User: How does a nanobody grip a mostly helical surface where greasy and aromatic side chains lie among charged and polar ones? The target is ATP synthase subunit delta from Gammaproteobacteria.

Target: MAENVTLARPYAKAAFDYAKQAGLVDSWLKQLTISAALANKEEIASTFSSPEKDNAQLVAMLAGEVADEGYKNFIQLLADNDRLALLPDVVNVYKYISEQDAKALSADVFTAEELNQEQLDKIAASLAKRTGKTVNLSQHIDKSLLGGARIVAGDLVIDGSLKAKLNKLKTELLN

Starting nanobody: EVQLVESGGGLVQAGGSLRLSCVASGIAVKDESMAWYRQPPGNERDWVATIIEPATLYADSVKGRFTVSRDNAKNTLYLQMNSLEPEDTATYYCWDEDTDIWGQGTLVTVSS

Predicted complex (target, then binder):
Amino acid sequence: MAENVTLARPYAKAAFDYAKQAGLVDSWLKQLTISAALANKEEIASTFSSPEKDNAQLVAMLAGEVADEGYKNFIQLLADNDRLALLPDVVNVYKYISEQDAKALSADVFTAEELNQEQLDKIAASLAKRTGKTVNLSQHIDKSLLGGARIVAGDLVIDGSLKAKLNKLKTELLN
Amino acid sequence: EVQLVESGGGLVQAGGSLRLSCVASGIAVKDESMAWYRQPPGNERDWVATIIEPATLYADSVKGRFTVSRDNAKNTLYLQMNSLEPEDTATYYCWDEDTDIWGQGTLVTVSS
């Protein structure tokens, strides 16, 4: 583990946080990969420590012409802190964070009454066992469920609500 | 022992302002990459803003309304929240990147 990886970690985390809330995680990975490859070229890398470097020119080259405004601002941030040389380590850490985030499952739990922590922990453990992912739960109160729980995690829906059970029974009786 | 202690939360009406404080011990805020996150009731924790000197980054939902600052003499990170909306209701957490330490949070409730 190089000291440059440690220095790159706060920048990689900040990049990931921004890209995630903007819905651009994969786009930024591609842009960072290109920017890091450019930063590795000897003729460019040799300029990073020069007091005569032109940061505006470096940012324009490294961010590219089609970069979103947030990405351009991120490259500018690195330039302003004399951290452009960290780009190869930033992309590697960004990719790691992105991969760990994809192993996480965000689940919304809807119940008629608030669940205690023990109940939430049991739901999280069951989902983790079923999916093989680390589970982050968000609880929502929906009185229309009447009882039980409805769980939504991406395209997975588990509806154990009393409302759903009553609707199923109603359908069976009408035939 | 590294600790972060948030304060300044409370009940405020929509359009109002609050300033949150995060007092640090065991680290010096001047040297740290730090962030604010918030967790709305019943929802996942969301990123709000990050400070990496001299820059501050903001989530699009708070940009222009929230400002991060710090007072190095008081070892304190601030979040100034203006033009508050009911959607800003959440428990706000301060986080330090290097240590991965979180504060206990401070509740902000914005009423219509």
């Amino acid at each position: 583990m190089a000291e440059n990886v440690t220095l790159a970690r706060p920048y990689a985390k900040a990049a990931f946080d921004y890209a995630k809330q903007a819905g651009l995680v994969d786009s930024w990975l591609k842009q960072l990969t290109i920017s890091a490859a450019l930063a590795n070229k000897e003729e460019i890398a040799s300029t990073f420590s020069s007091p005569e470097k032109d940061n505006a020119q470096l940012v324009a080259m490294l961010a590219g012409e089609v970069a979103d405004e947030g990405y351009k601002n991120f490259i500018q941030l690195l330039a302003d802190n004399d951290r452009l040389a960290l780009l190869p380590d930033v992309v590697n850490v960004y990719k790691y964070i992105s991969e760990q985030d994809a192993k996480a499952l965000s689940a919304d739990v809807f119940t008629a009454e608030e669940l205690n922590q023990e109940q939430l922990d049991k739901i999280a453990a069951s989902l983790a066992k079923r999916t093989g992912k680390t589970v982050n739960l968000s609880q929502h109160i929906d009185k229309s469920l009447l009882g039980g729980a409805r769980i939504v995690a991406g395209d997975l829906v588990i509806d154990g609500s009393l409302k759903a059970k009553l609707n199923k029974l109603k359908t069976e009786l009408l035939n | 022992e590294v600790q972060l202690v948030e304060s300044g939360g409370g009940l405020v009406q929509a359009g109002g302002s609050l300033r949150l404080s995060c007092v640090a011990s065991g680290i010096a805020v001047k040297d740290e990459s730090m962030a604010w996150y918030r967790q709305p009731p019943g929802n996942e924790r969301d990123w709000v803003a990050t400070i990496i000197e001299p820059a501050t980054l903001y989530a699009d939902s708070v940009k222009g309304r929230f400002t991060v600052s710090r007072d190095n003499a008081k070892n304190t990170l601030y979040l100034q929240m203006n033009s508050l909306e009911p959607e800003d209701t959440a428990t706000y957490y301060c986080w330090d990147e290097d240590t991965d330490i979180w504060g206990q949070g401070t509740l902000v409730t914005v009423s219509s």

Model: It has to cover the nonpolar patches while leaving the polar groups with partners or water. All the structures and outcomes here are computed, not measured. Numbering is sequential along each chain, with no antibody scheme.

User: In the binder's CDR2, Pro54 only grazes target Asn81. Does valine in place of Pro54 favour binding or disfavour it?

Model: Favours it, in the prediction, so this variant becomes the template, the base for further edits. Val54 makes a backbone hydrogen bond to Asn81, plausibly helped by removing proline's rigid ring. Binder Glu53 gains a hydrogen bond to target Tyr11, and binder Thr50 settles against target Ala14.

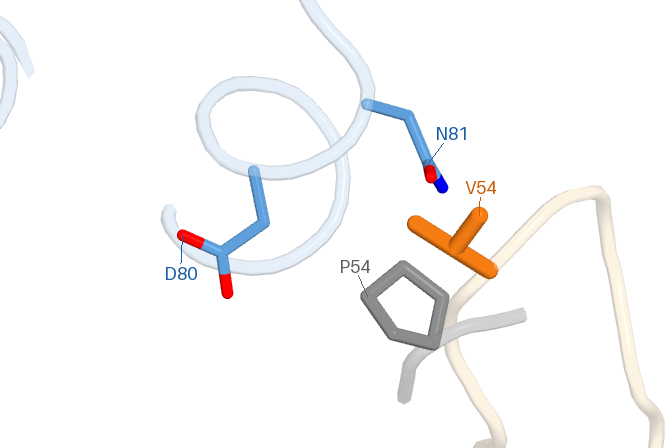
Valine in place of Pro54 near target Asp80 and Asn81, with the old side chain gray, the new one orange and target residues blue. These views use one predicted model apiece and draw its polar contacts as dashes; only those that persist from model to model count as bonds in the text.

User: Binder Ser33, in CDR1, rests on target Pro10. Verdict on phenylalanine in place of Ser33?

Model: Predicted to be strongly detrimental. No reliable complex emerges, perhaps because the ring needs more room than Pro10 leaves.

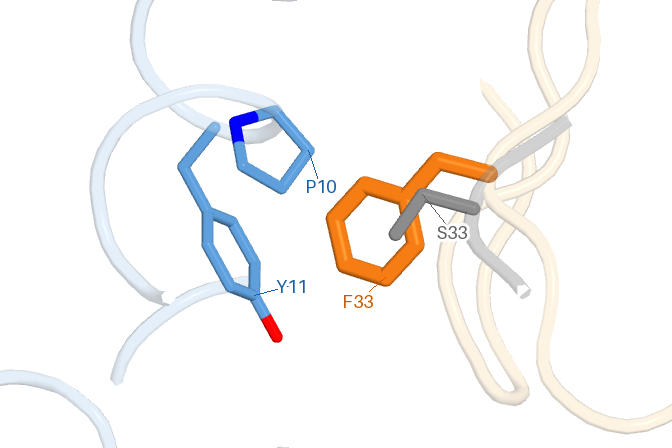
Phenylalanine in place of Ser33, with target Pro10 and Tyr11.

User: In CDR3, binder Glu97 lies against target Arg9 and Pro10. What is the expected binding outcome of leucine in place of Glu97?

Model: Probably unchanged binding, so the template stays. Leucine keeps both contacts and adds target Lys13, suggesting that the negative charge is dispensable.

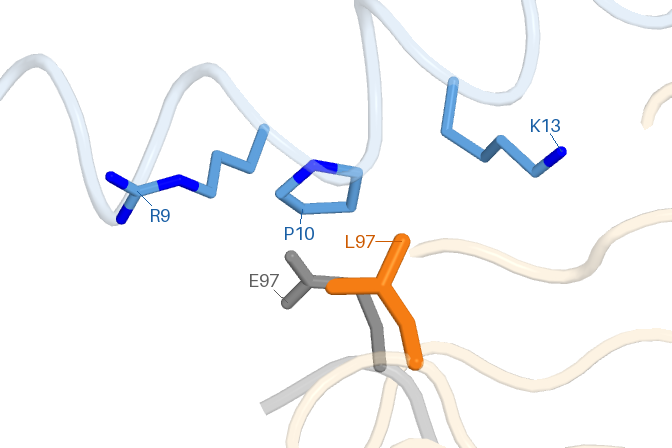
Leucine in place of Glu97, with target Arg9, Pro10 and Lys13.

User: At those same positions beside target Pro10, does isoleucine in place of Ser33, with glutamine in place of Glu97, favour binding or disfavour it?

Model: Heavily disfavours it in the model, which finds no dependable arrangement. Since position 97 tolerates leucine, bulk at 33 is the likelier culprit, though the pair cannot prove it.

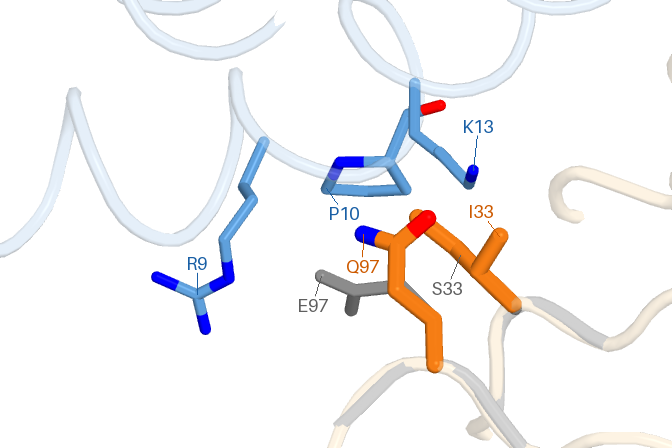
Isoleucine in place of Ser33 and glutamine in place of Glu97, overlaid on the template's pose near target Arg9, Pro10 and Lys13.

User: Binder Ser33 meets target Pro10, and Val54 bonds to target Asn81. Verdict on arginine in place of Ser33 plus glutamine in place of Val54?

Model: Severely detrimental, as computed, with no trustworthy docking. Either edit could be responsible, but enlarging residue 33 again coincides with a large setback.

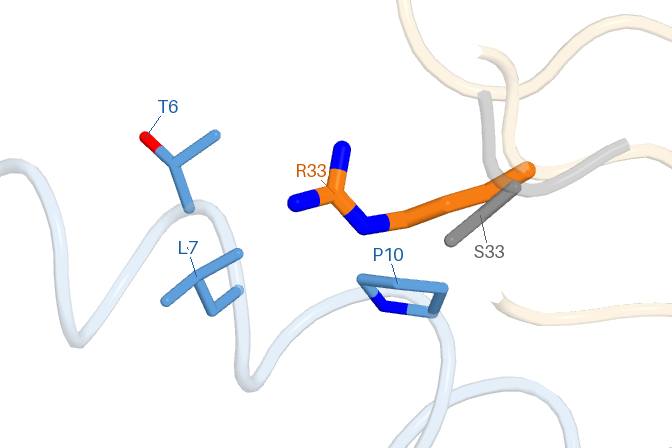
Arginine in place of Ser33, with target Thr6, Leu7 and Pro10.

User: Binder Thr50, in CDR2, sits on target Ala14. What is the expected binding outcome of valine in place of Thr50?

Model: Probably much diminished binding, and the placement becomes uncertain. Valine is nearly the same shape, so threonine's hydroxyl may matter, although the contacts do not show why.

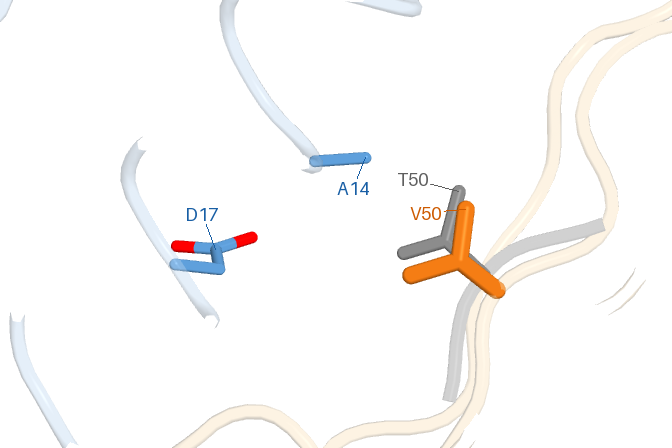
Valine in place of Thr50, overlaid on the template's pose near target Ala14 and Asp17.

User: Binder Glu53 hydrogen-bonds to target Tyr11, touches Asn81 and forms a salt bridge with Arg83, while binder Asp98 has no lasting contact. Does tyrosine in place of Glu53, with glutamate in place of Asp98, favour binding or disfavour it?

Model: Greatly disfavours it, by prediction, leaving no convincing complex. Tyrosine cannot form that salt bridge, which is the likely cause, though the edit at 98 may contribute.

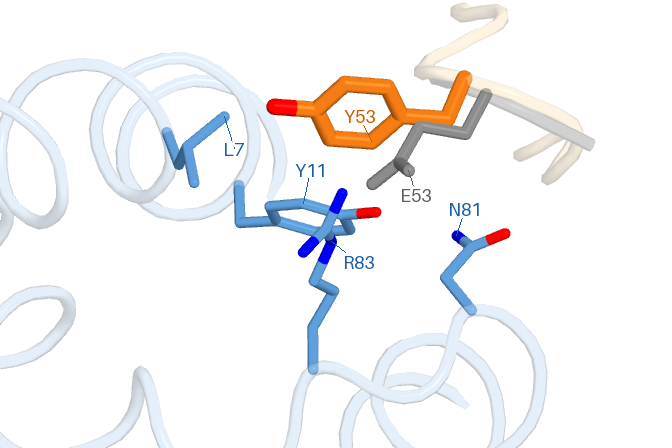
Tyrosine in place of Glu53, overlaid on the template's pose near target Leu7, Tyr11, Asn81 and Arg83.

User: Binder Trp95, in CDR3, packs against target Lys13. Verdict on tyrosine in place of Trp95?

Model: Expected to be highly detrimental. The model cannot place the binder with confidence. Tryptophan's broader ring may be needed to cover the lysine's hydrocarbon stem or to support the binder's own loop.

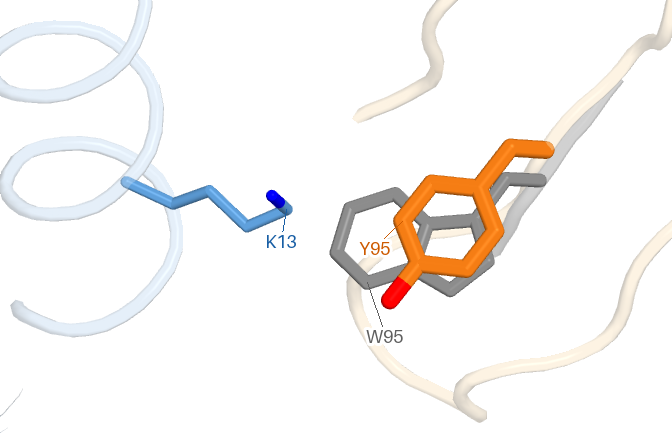
Tyrosine in place of Trp95, with target Lys13.

User: Back in CDR2, binder Ala55 contacts target Leu77. What is the expected binding outcome of glycine in place of Ala55?

Model: Probably improved binding, and this becomes the template. Gly55 hardly reaches Leu77, but neighbouring Val54 now nestles against target Tyr11, Leu77 and Asn81. Glycine's flexibility may let the loop settle more favourably.

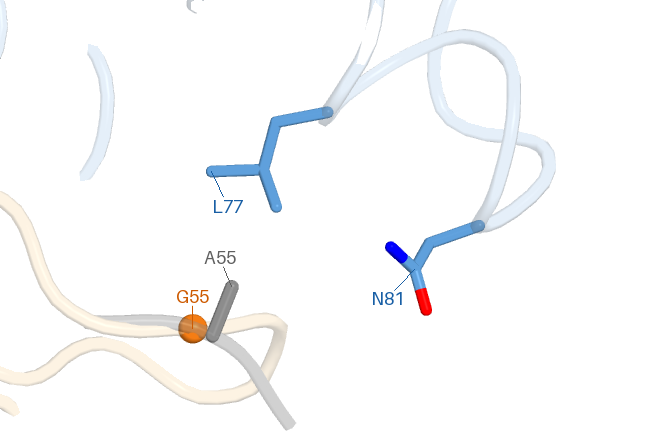
Glycine in place of Ala55, with target Leu77 and Asn81.

User: Binder Ile52 leans on target Pro10 and Tyr11. Does threonine in place of Ile52 favour binding or disfavour it?

Model: Sharply disfavours it in the prediction, with no well-defined complex. A smaller, polar side chain presumably covers those two rings poorly.

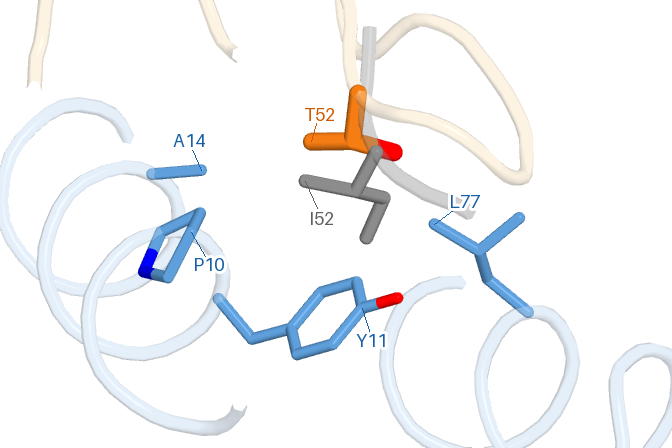
Threonine in place of Ile52, with target Pro10, Tyr11, Ala14 and Leu77.

User: Binder Val29, in CDR1, makes no steady contact, while Val54 touches target Tyr11, Leu77 and Asn81. Verdict on isoleucine in place of Val29 with serine in place of Val54?

Model: Beneficial, as modelled, and both edits enter the template. Ser54 hydrogen-bonds to Asn81 through both backbone and side chain, and binder Leu57 gains contact with Leu77. A hydroxyl suits asparagine's amide, but Ile29, though still without a steady contact, may share the credit.

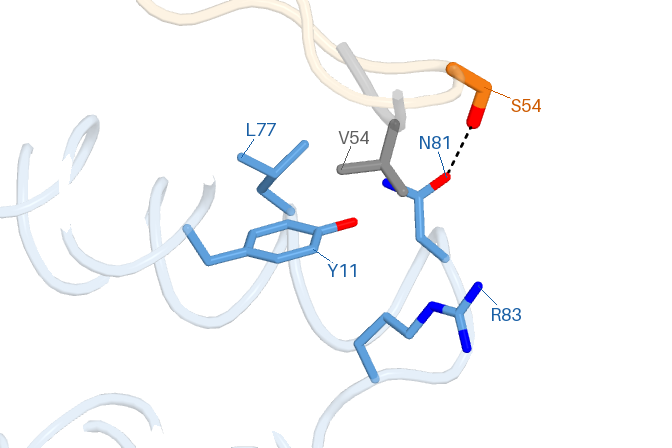
Serine in place of Val54, with target Tyr11, Leu77, Asn81 and Arg83.

User: Binder Leu57 lies across target Ala14 and Leu77. What is the expected binding outcome of glutamate in place of Leu57?

Model: Probably far weaker binding, with no credible docking. Burying a charge against this nonpolar patch is likely costly.

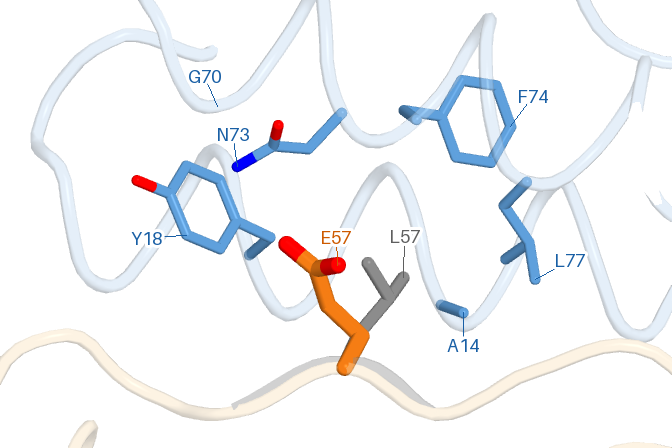
Glutamate in place of Leu57, overlaid on the template's pose near target Ala14, Tyr18, Gly70, Asn73, Phe74 and Leu77.

User: Binder Tyr58 just brushes target Tyr18. Does tryptophan in place of Tyr58 favour binding or disfavour it?

Model: Neither, the prediction suggests, and the template stands. Tryptophan is equally distant from Tyr18, so its larger ring seems to add little.

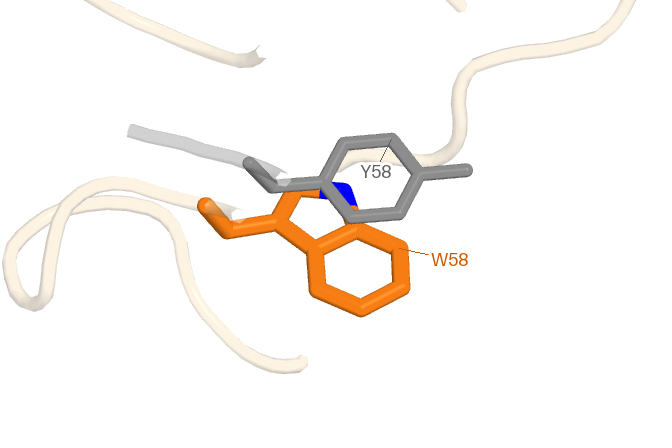
Tryptophan in place of Tyr58, with no target residue close enough to draw.

User: Returning to the binder's contact with target Ala14, verdict on arginine in place of Thr50?

Model: Predicted to be detrimental, though less so than valine. Arginine keeps Ala14, reaches target Lys13 and forms a salt bridge with target Asp17. Crowding, or repulsion from Lys13, may outweigh those gains, and like valine it lacks threonine's hydroxyl.

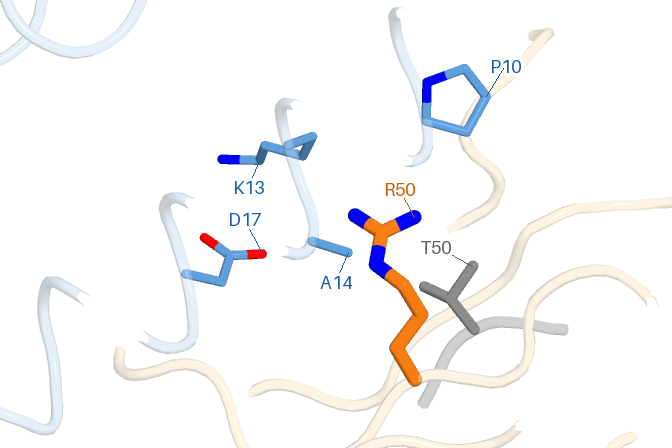
Arginine in place of Thr50, with target Pro10, Lys13, Ala14 and Asp17.

User: Binder Glu53 engages target Tyr11, Asn81 and Arg83, and binder Ala59 touches target Gln21. What is the expected binding outcome of aspartate in place of Glu53 with glutamine in place of Ala59?

Model: Probably unchanged binding, so neither is kept. Both retain their contacts, including the salt bridge, although binder Glu44 loses its hydrogen bond to target Ser106. The acid at 53 seems to matter more than its length.

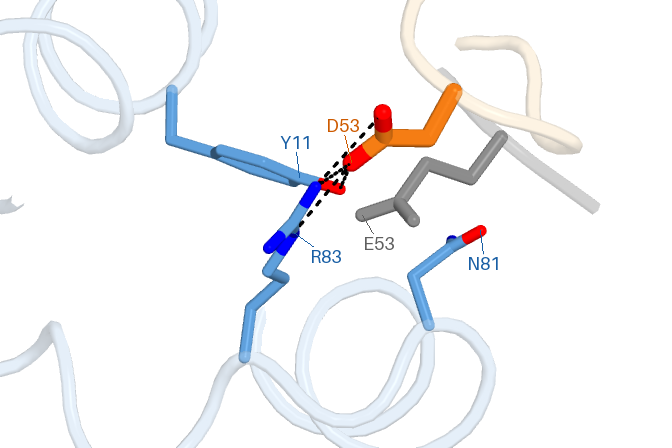
Aspartate in place of Glu53, with target Tyr11, Asn81 and Arg83.

User: Binder Thr56 scarcely meets target Leu77. Does serine in place of Thr56 favour binding or disfavour it?

Model: Neither, it seems from the model, so threonine stays. Serine is just as peripheral, which probably explains why the missing methyl matters little.

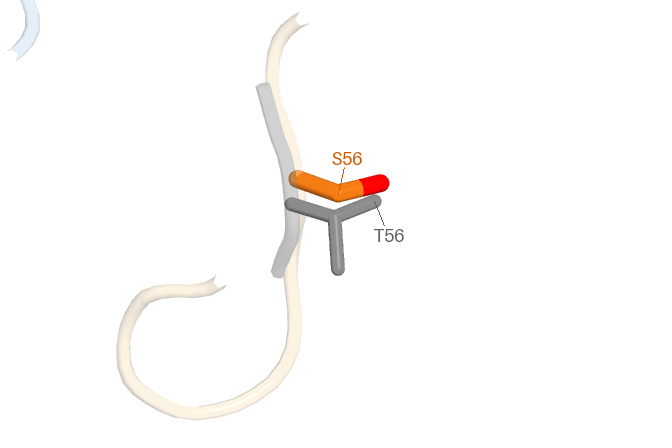
Serine in place of Thr56, with no target residue close enough to draw.

User: Binder Ser54 bonds to target Asn81, and Leu57 covers target Ala14 and Leu77. Verdict on glycine in place of Ser54 with proline in place of Leu57?

Model: Strongly detrimental, as computed. Gly54 only skims Leu77 and Asn81, and Pro57 barely reaches Ala14. Hydrogen bonding and nonpolar packing are lost together, so the blame cannot be divided.

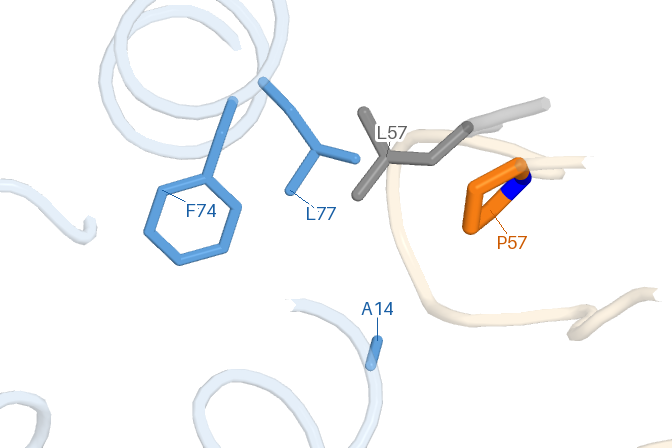
Proline in place of Leu57, with target Ala14, Phe74 and Leu77.

User: Which design is best overall, and what does this target want?

Model: The best carries Ile29, Ser54 and Gly55. It is predicted to bind far better than the start, with a confidently modelled interface.

Final nanobody: EVQLVESGGGLVQAGGSLRLSCVASGIAIKDESMAWYRQPPGNERDWVATIIESGTLYADSVKGRFTVSRDNAKNTLYLQMNSLEPEDTATYYCWDEDTDIWGQGTLVTVSS

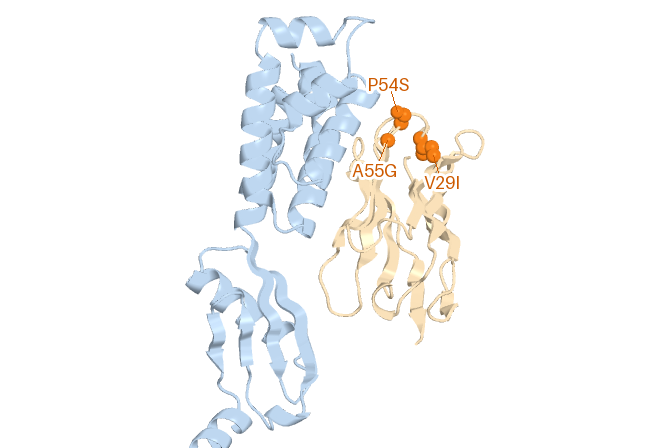
The final complex, with the target pale blue, the binder pale orange and side chains that differ from the start as orange spheres.

The predictions favour a CDR2 with nonpolar Ile52 and Leu57 covering target Pro10, Tyr11, Ala14 and Leu77, and threonine at 50. They also favour an acid at 53 for target Arg83 and Tyr11, a small hydrogen-bonding residue at 54 for target Asn81, and glycine at 55.

Elsewhere, they favour small Ser33 beside target Pro10 and broad Trp95 against target Lys13. Binder framework residues Tyr37, Trp47 and Asp60 hold target Asp17, Tyr18 and Gln21, and Glu44 bonds to target Ser106, though none of these is varied. Binder positions 56, 58, 59 and 97 tolerate some change.

The things to avoid, as modelled, are bulk at 33, valine or arginine at 50, polarity at 52, charge at 57, a smaller ring at 95 and, probably, loss of the acid at 53.